The target was a thioesterase-like superfamily protein from Pseudomonadota.

Target sequence: MRWELREKGRYNSTLGPMSVMQRADGTVVVRTVPGHLQGNLADNVHGGAILTQVDISMFVCARLNGSLREGPGVTLDLSTHFVGAGKVGVPMDCEVEIIKETGRMLFLRGLVKQQGISICAYTGTIRKMPGRKMGARSGSPS

Starting binder sequence: SSFSERFAEVSRRLFGTPEEKEIARKAVAYFKKLEREGWVHFGSFVSKEDLLEYLKSIAKAAEQ

Predicted complex (target, then binder):
Amino acid sequence: MRWELREKGRYNSTLGPMSVMQRADGTVVVRTVPGHLQGNLADNVHGGAILTQVDISMFVCARLNGSLREGPGVTLDLSTHFVGAGKVGVPMDCEVEIIKETGRMLFLRGLVKQQGISICAYTGTIRKMPGRKMGARSGSPS
Amino acid sequence: SSFSERFAEVSRRLFGTPEEKEIARKAVAYFKKLEREGWVHFGSFVSKEDLLEYLKSIAKAAEQ
């Protein structure tokens, strides 16, 4: 993981540093800490920032599962239900698991939580694109 | 070396005030704790100011 100051990065870098773990049950957790850039005047996290973390988290999970070794994937859909307000300055965890994998598709689901409280529930689909050029660091989040 | 060890080294050069150094120490301790729990850390920062804001939030979270 890089920690050096650099010129303004790509879109994914707007979330800042990430921490990732895989639980014993196979669930992948991606943690960020939303800053003021991701919030409003009430320090609630913008829905767009939550969607960005969910999209990235689905690809992190797919990569850890080895599902994108032969090429990049693309997000086909992402369906979310915002069920609570997120707070700026509080670690935000995106839990993600693969529901089903076929030769061409990954179906994923999860919850976004802060301090154990659900703020977003979601499902998503990644289409695998074997034989295509891979993005930086394997698997392009799109 | 581990992310927390590399971060500790960089933060000594980057942050000079006693307040900044204390925030960085708390963040390093937090990252080390998470590493022991199986977390792996990634990413980069766009500016020193953004990094400091992030570290302040981490230090608060570490204090419970």

All structures and binding effects here were predicted by a model, and experiments might show something different.

The first mutant was His41Leu+Gly43Glu, in the binder's strand. His41 lay against the target's Met1 and hydrogen-bonded to its Ser19, while Gly43 grazed the target's N-terminus and Pro17. Predicted affinity fell sharply from that of the starting design. The mutant could not be placed reliably, so we can only infer a cause: the lost hydrogen bond, a charged side chain where glycine had none, or both.

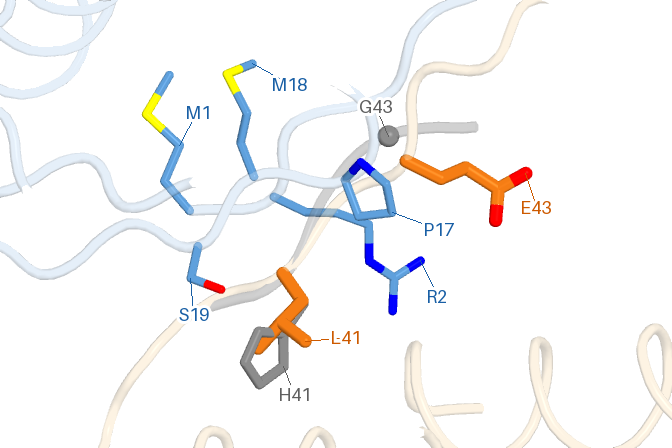
Gly43Glu and His41Leu near target Met1, Pro17 and Ser19, with old side chains gray, new ones orange and target residues blue. Only one of the repeated predictions is pictured each time, with dashes for its possible hydrogen bonds; only those that persist from model to model count as bonds in the text.

Next came Trp39Asp+Phe42Tyr. Trp39, in the loop before the strand, covered target Ser19, Val20, Met21, Val29 and Arg31. Phe42 touched target Val20 and paired its backbone with that of Met18. This mutant was expected to be a weaker binder. The pose shifted, with Asp39 making a backbone hydrogen bond to target Gln22 and Tyr42 pairing with Val20. Losing the broad indole ring may have let the strand slip along the target.

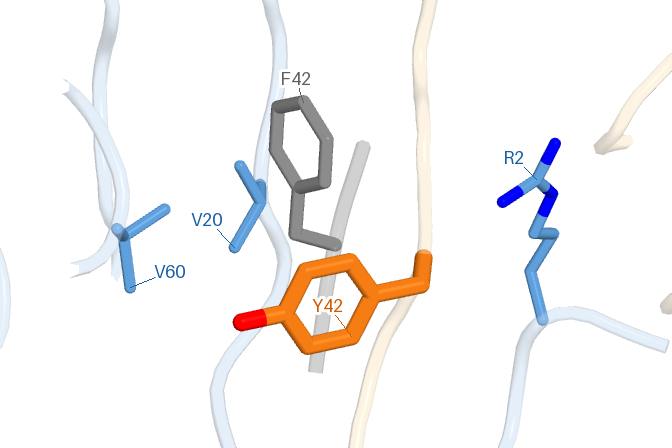
Phe42Tyr beside target Arg2, Val20 and Val60, with the old binder overlaid on the new pose.

Trp39Met+Gly43Tyr put a flexible chain in place of that same ring and a large aromatic in place of the lightly engaged glycine. Predicted affinity decreased. The binder moved, Met39 kept only target Met21, and Tyr43 took over from Phe42 as the backbone partner of target Met18. Methionine probably covered too little surface, though the tyrosine could also have displaced the strand.

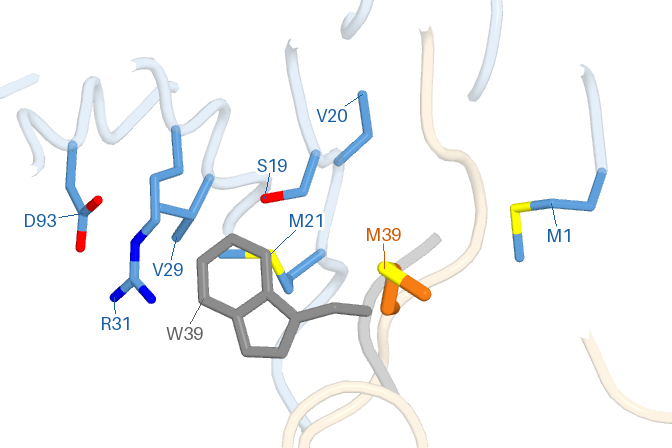
Trp39Met among target Ser19, Val20, Met21, Val29 and Arg31.

Ser44Arg changed a strand residue that only brushed target Arg2, Glu4, Ser13, Gly16 and Pro17. Predicted affinity stayed about level. The arginine found no lasting partner, so its charge seemingly had little to contribute.

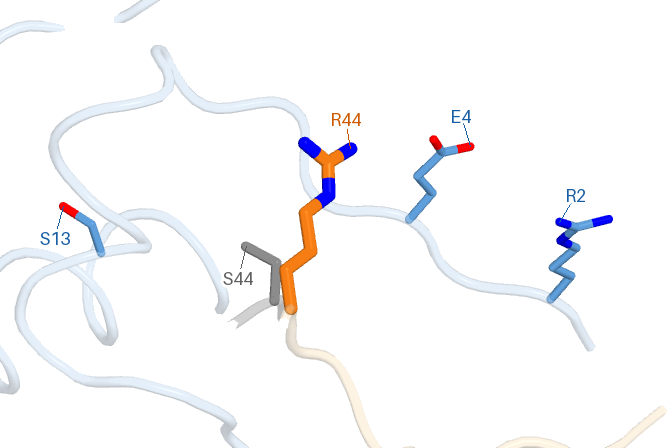
Ser44Arg near target Arg2, Glu4 and Ser13.

Now consider Tyr30Ile+Trp39Leu. Tyr30, in the binder's second helix, hydrogen-bonded to target Arg31, part of the patch beneath Trp39. The model predicted a much weaker binder and gave no dependable pose. Shrinking both aromatic residues around Arg31 plausibly removed an anchor, but their shares could not be separated.

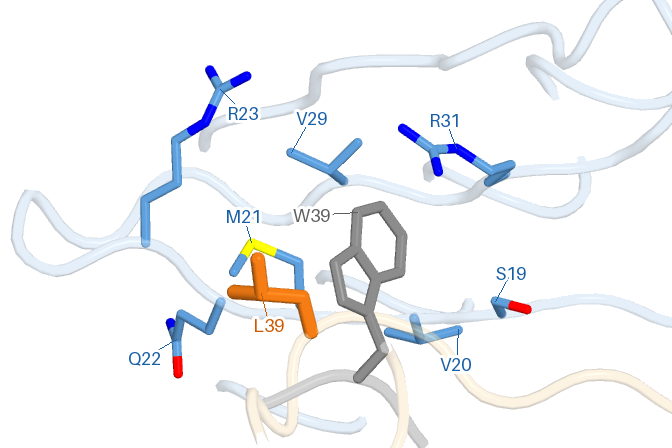
Trp39Leu, overlaid on the earlier pose, by target Val20, Met21, Val29 and Arg31.

Gly38Pro altered the loop residue just before Trp39, which had only glancing contact with target Val20 and Met21. Here predicted affinity dropped steeply, and no trustworthy complex emerged. Glycine allows backbone angles that proline forbids, so the change may have distorted the loop that presented the tryptophan.

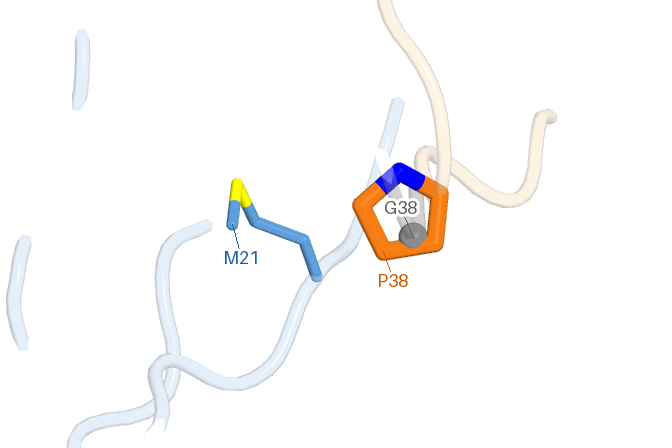
Gly38Pro next to target Met21.

With the starting design still the running best, Tyr54Gln replaced a ring in the third helix that rested on target Pro17 and Val33. Predicted affinity increased greatly, and this became the running best. Gln54 hydrogen-bonded to the backbone of target Thr14 and lay against Gly16. Elsewhere, binder Phe31 reached target Pro17, Phe42 reached Ser19, and Phe45 reached Leu5. The slimmer, polar side chain probably suited the loop's exposed backbone and let the rest of the binder settle closer.

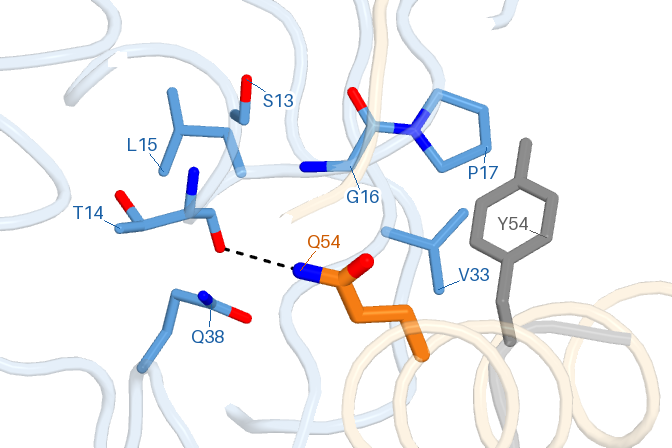
Tyr54Gln by target Thr14, Gly16, Pro17 and Val33.

On that background, Glu53Asp shortened the neighboring acid, which scarcely reached target His36. There was no appreciable change in predicted affinity, and Glu53 stayed. Asp53 did hydrogen-bond to the backbone of target His36 and Leu37, but binder Ile58 lost target Pro17, so gains and losses may have canceled.

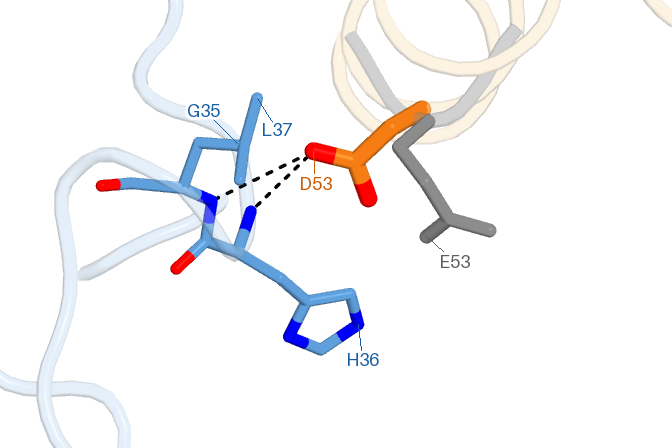
Glu53Asp alongside target Gly35, His36 and Leu37.

Trp39Phe+Gln54Tyr put a smaller ring on the target's Met21 patch and restored tyrosine where glutamine had bonded to target Thr14. The result was a large decrease in predicted affinity. In a shifted pose, Phe39 kept most of the patch but missed Arg31. Tyr54 returned to target Pro17 and Val33, and binder Phe31 lost Pro17. Undoing the glutamine could account for much of this, so the cost of phenylalanine remained unclear.

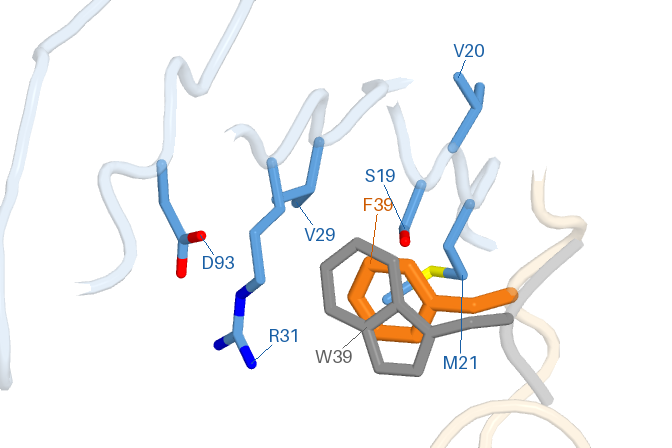
Trp39Phe facing target Ser19, Val20, Met21, Val29 and Arg31.

Val46Tyr+Ser57Thr involved two separate sites. Val46, in the loop after the strand, touched target Ser13, and Ser57, in the third helix, hydrogen-bonded to the backbone of target Pro34. This mutant was expected to be a stronger binder, and both changes entered the running best. Tyr46 lay against target Lys8 and bonded to it backbone to backbone, while Thr57 met target Val33 and Gly35. Threonine's extra methyl group may have suited that small nonpolar surface, though either change could have supplied the gain.

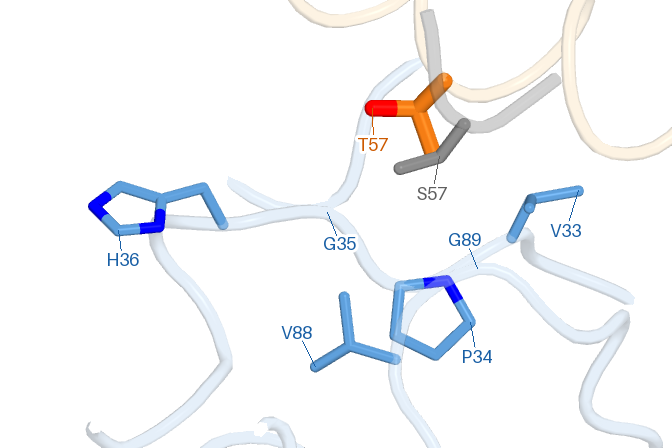
Ser57Thr near target Val33, Pro34 and Gly35.

Then came Phe7Leu+Thr57Val. Phe7, in the first helix, leaned on target Trp3, and Thr57 sat on Val33 and Gly35, as we just saw. Predicted affinity rose, making this the running best. Leu7 contacted target Leu5, binder Arg13 gained a salt bridge to target Glu7, and Val57 kept threonine's partners. Valine has threonine's shape without the hydroxyl, which perhaps matched Val33 better, but the first helix's new contacts were an equally plausible cause.

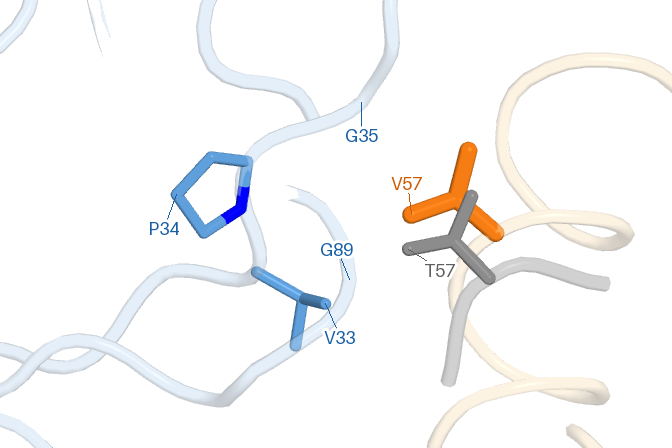
Thr57Val with target Val33, Pro34, Gly35 and Gly89.

Trp39Ile+Asp50Phe exchanged the tryptophan over the Met21 patch along with a third-helix aspartate that hydrogen-bonded to target Asn12. A far weaker binder was predicted. The pose changed, and Ile39 held only target Met21, while Phe50 met target Ser13, Thr14 and Leu37. That new packing apparently could not repay the loss of the indole's coverage and the aspartate's bond.

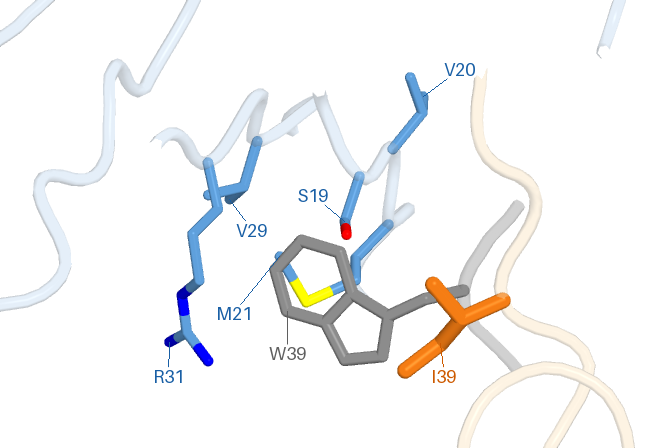
Trp39Ile over target Ser19, Val20, Met21, Val29 and Arg31.

Phe42His took us back to the strand, where Phe42 now touched target Trp3, Met18 and Val20. Predicted affinity hardly moved, and the running best stood. His42 kept Trp3 and the backbone pairing with Met18, and added a hydrogen bond to the backbone of target Glu4. That bond may have offset the reduced nonpolar contact.

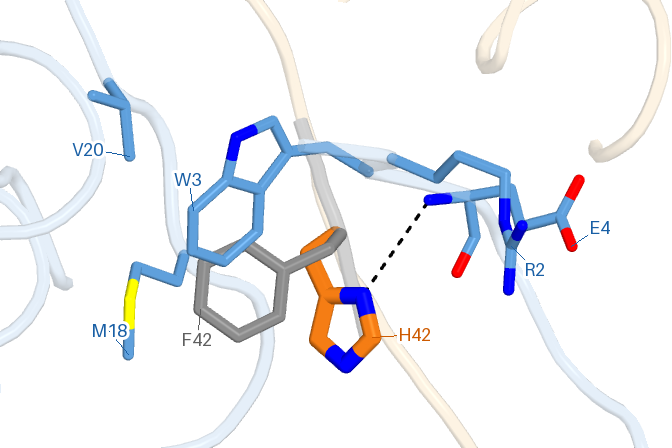
Phe42His amid target Trp3, Glu4, Met18 and Val20.

Val40Asp+Phe42Tyr varied the same phenylalanine together with Val40, which touched target Trp3 and Val20 and paired with the latter's backbone. The mutant was expected to bind about as well as the running best and was not kept. Both positions lost Trp3, yet both backbone bonds survived, suggesting that main-chain pairing mattered more here than the side chains did.

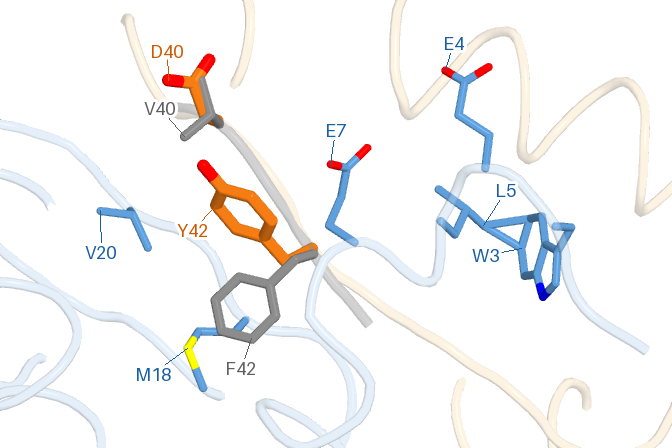
Val40Asp and Phe42Tyr by target Trp3, Met18 and Val20.

In Pro18Glu+Asp50Glu, the second helix's Pro18 had no regular target partner, whereas Asp50 had its bond to target Asn12. Predicted affinity was essentially unchanged, and neither change was adopted. Neither glutamate engaged the target consistently, so the Asn12 bond appeared dispensable.

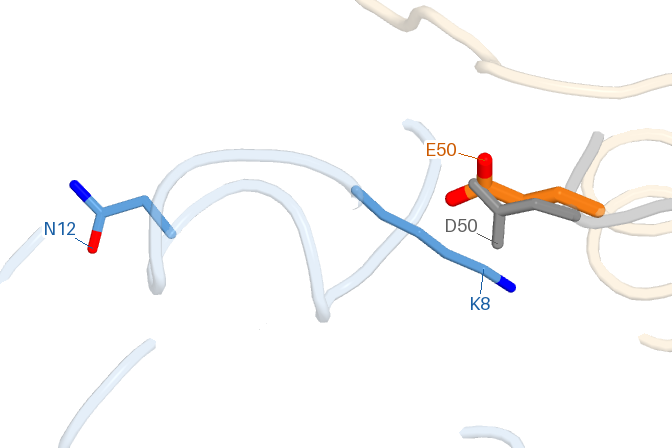
Asp50Glu near target Lys8 and Asn12.

Tyr46Phe removed the hydroxyl from a loop residue that, in the running best, rested against target Arg10. This made little difference to predicted affinity, and tyrosine was retained. Phe46 merely skimmed target Glu7 and Ser13, which implied that the Arg10 contact was worth little.

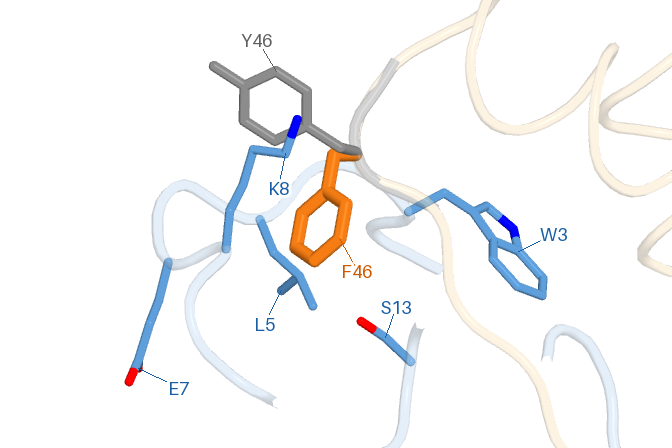
Tyr46Phe near target Glu7, Lys8 and Ser13, with the old binder overlaid on the new pose.

Phe42Tyr+Ser44Asn changed two strand residues: Phe42, on target Trp3, Met18 and Val20, and Ser44, which by now touched target Arg6 and hydrogen-bonded to Asn12. Predicted affinity was comparable, leaving the running best in place. The binder shifted, Tyr42 traded Trp3 for target Met1, and Asn44 kept only Arg6. Binder Phe3 and Leu7 lost target Leu5, but the preserved backbone pairing with Met18 may have cushioned the move.

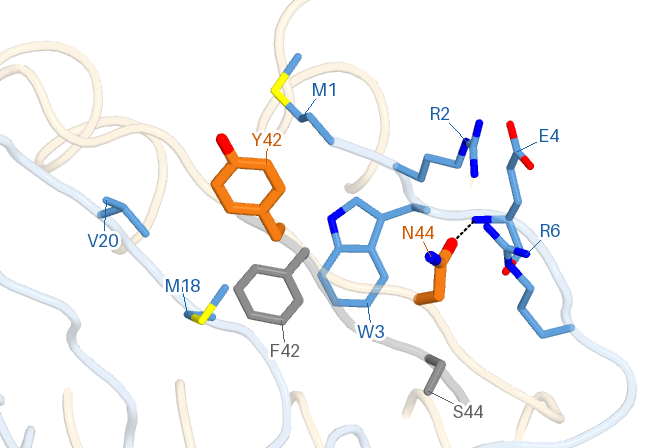
Phe42Tyr and Ser44Asn with target Met1, Trp3, Arg6, Met18 and Val20.

Phe31Trp+Asp50Pro enlarged the second-helix ring that sat on target Pro17 and replaced the aspartate bonded to target Asn12. Predicted affinity decreased substantially. Trp31 still touched Pro17, Pro50 had no stable partner, and binder Phe3 and Leu7 left target Leu5. Similar losses had been tolerated before, so the contacts did not explain the drop. Proline may have strained the third helix, or tryptophan may have crowded its neighbors.

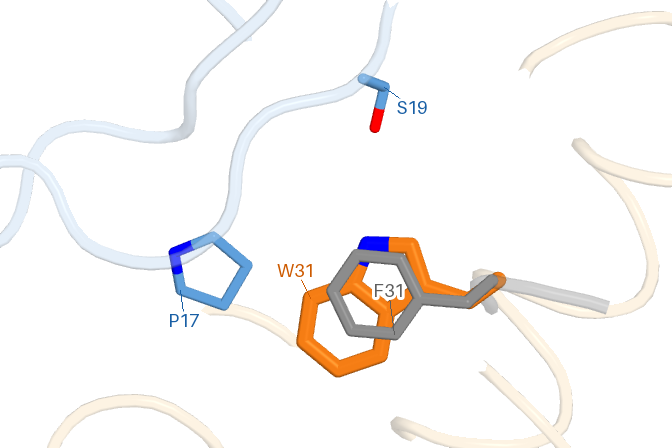
Phe31Trp beside target Pro17 and Ser19.

Leu7Glu+Ala61Thr altered the leucine lying on target Leu5 and a third-helix alanine just within reach of target Val33, Gly89 and Pro91. This mutant was expected to be a much weaker binder. The binder's Glu7 still met Leu5, and Thr61 lay against Pro91. Holding a charge against a hydrophobic side chain was a likely penalty, although threonine's added bulk could have contributed.

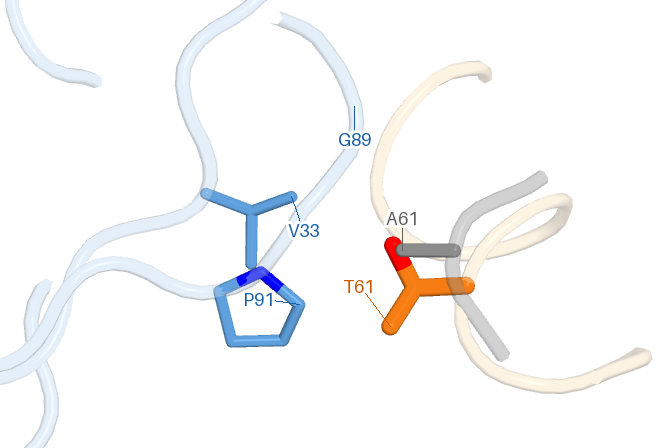
Ala61Thr near target Val33, Gly89 and Pro91.

The best design overall therefore carried Phe7Leu+Val46Tyr+Tyr54Gln+Ser57Val. It had a confidently modelled interface and was expected to be a far stronger binder than the starting design.

Its sequence: SSFSERLAEVSRRLFGTPEEKEIARKAVAYFKKLEREGWVHFGSFYSKEDLLEQLKVIAKAAEQ

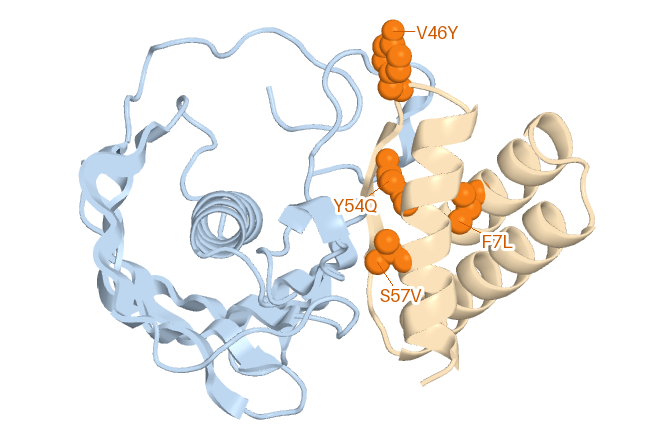
The whole final complex, with the target pale blue, the binder pale orange and side chains that differ from the start as orange spheres.

So what did this target want from a binder? The predictions favored a strand held by backbone hydrogen bonds, with binder Val40 and Phe42 paired to target Val20 and Met18, and binder Gly43 and Phe45 to the target stretch from Glu4 to Gly9. Just before that strand, they favored a flexible Gly38 and the broad ring of Trp39 across target Ser19, Val20, Met21, Val29 and Arg31. Every mutant lacking that tryptophan had lower predicted affinity, though each carried a second change.

In the helices, the clearest preference was for slim, polar glutamine over tyrosine at binder position 54, beside the target's Pro17 loop. Around it, the favored design matched nonpolar surfaces, with Leu7 on target Leu5, Phe31 on target Pro17 and Val57 on target Val33, although none of these was tested alone. Binder positions 40, 42, 44 and 53 tolerated the alternatives tried while Trp39 was present, and position 46 accepted either tyrosine or phenylalanine.

The predictions argued against proline at binder position 38. Less certainly, since these came in pairs, they also argued against leucine at 41 with glutamate at 43, glutamate at 7 with threonine at 61, and tryptophan at 31 with proline at 50.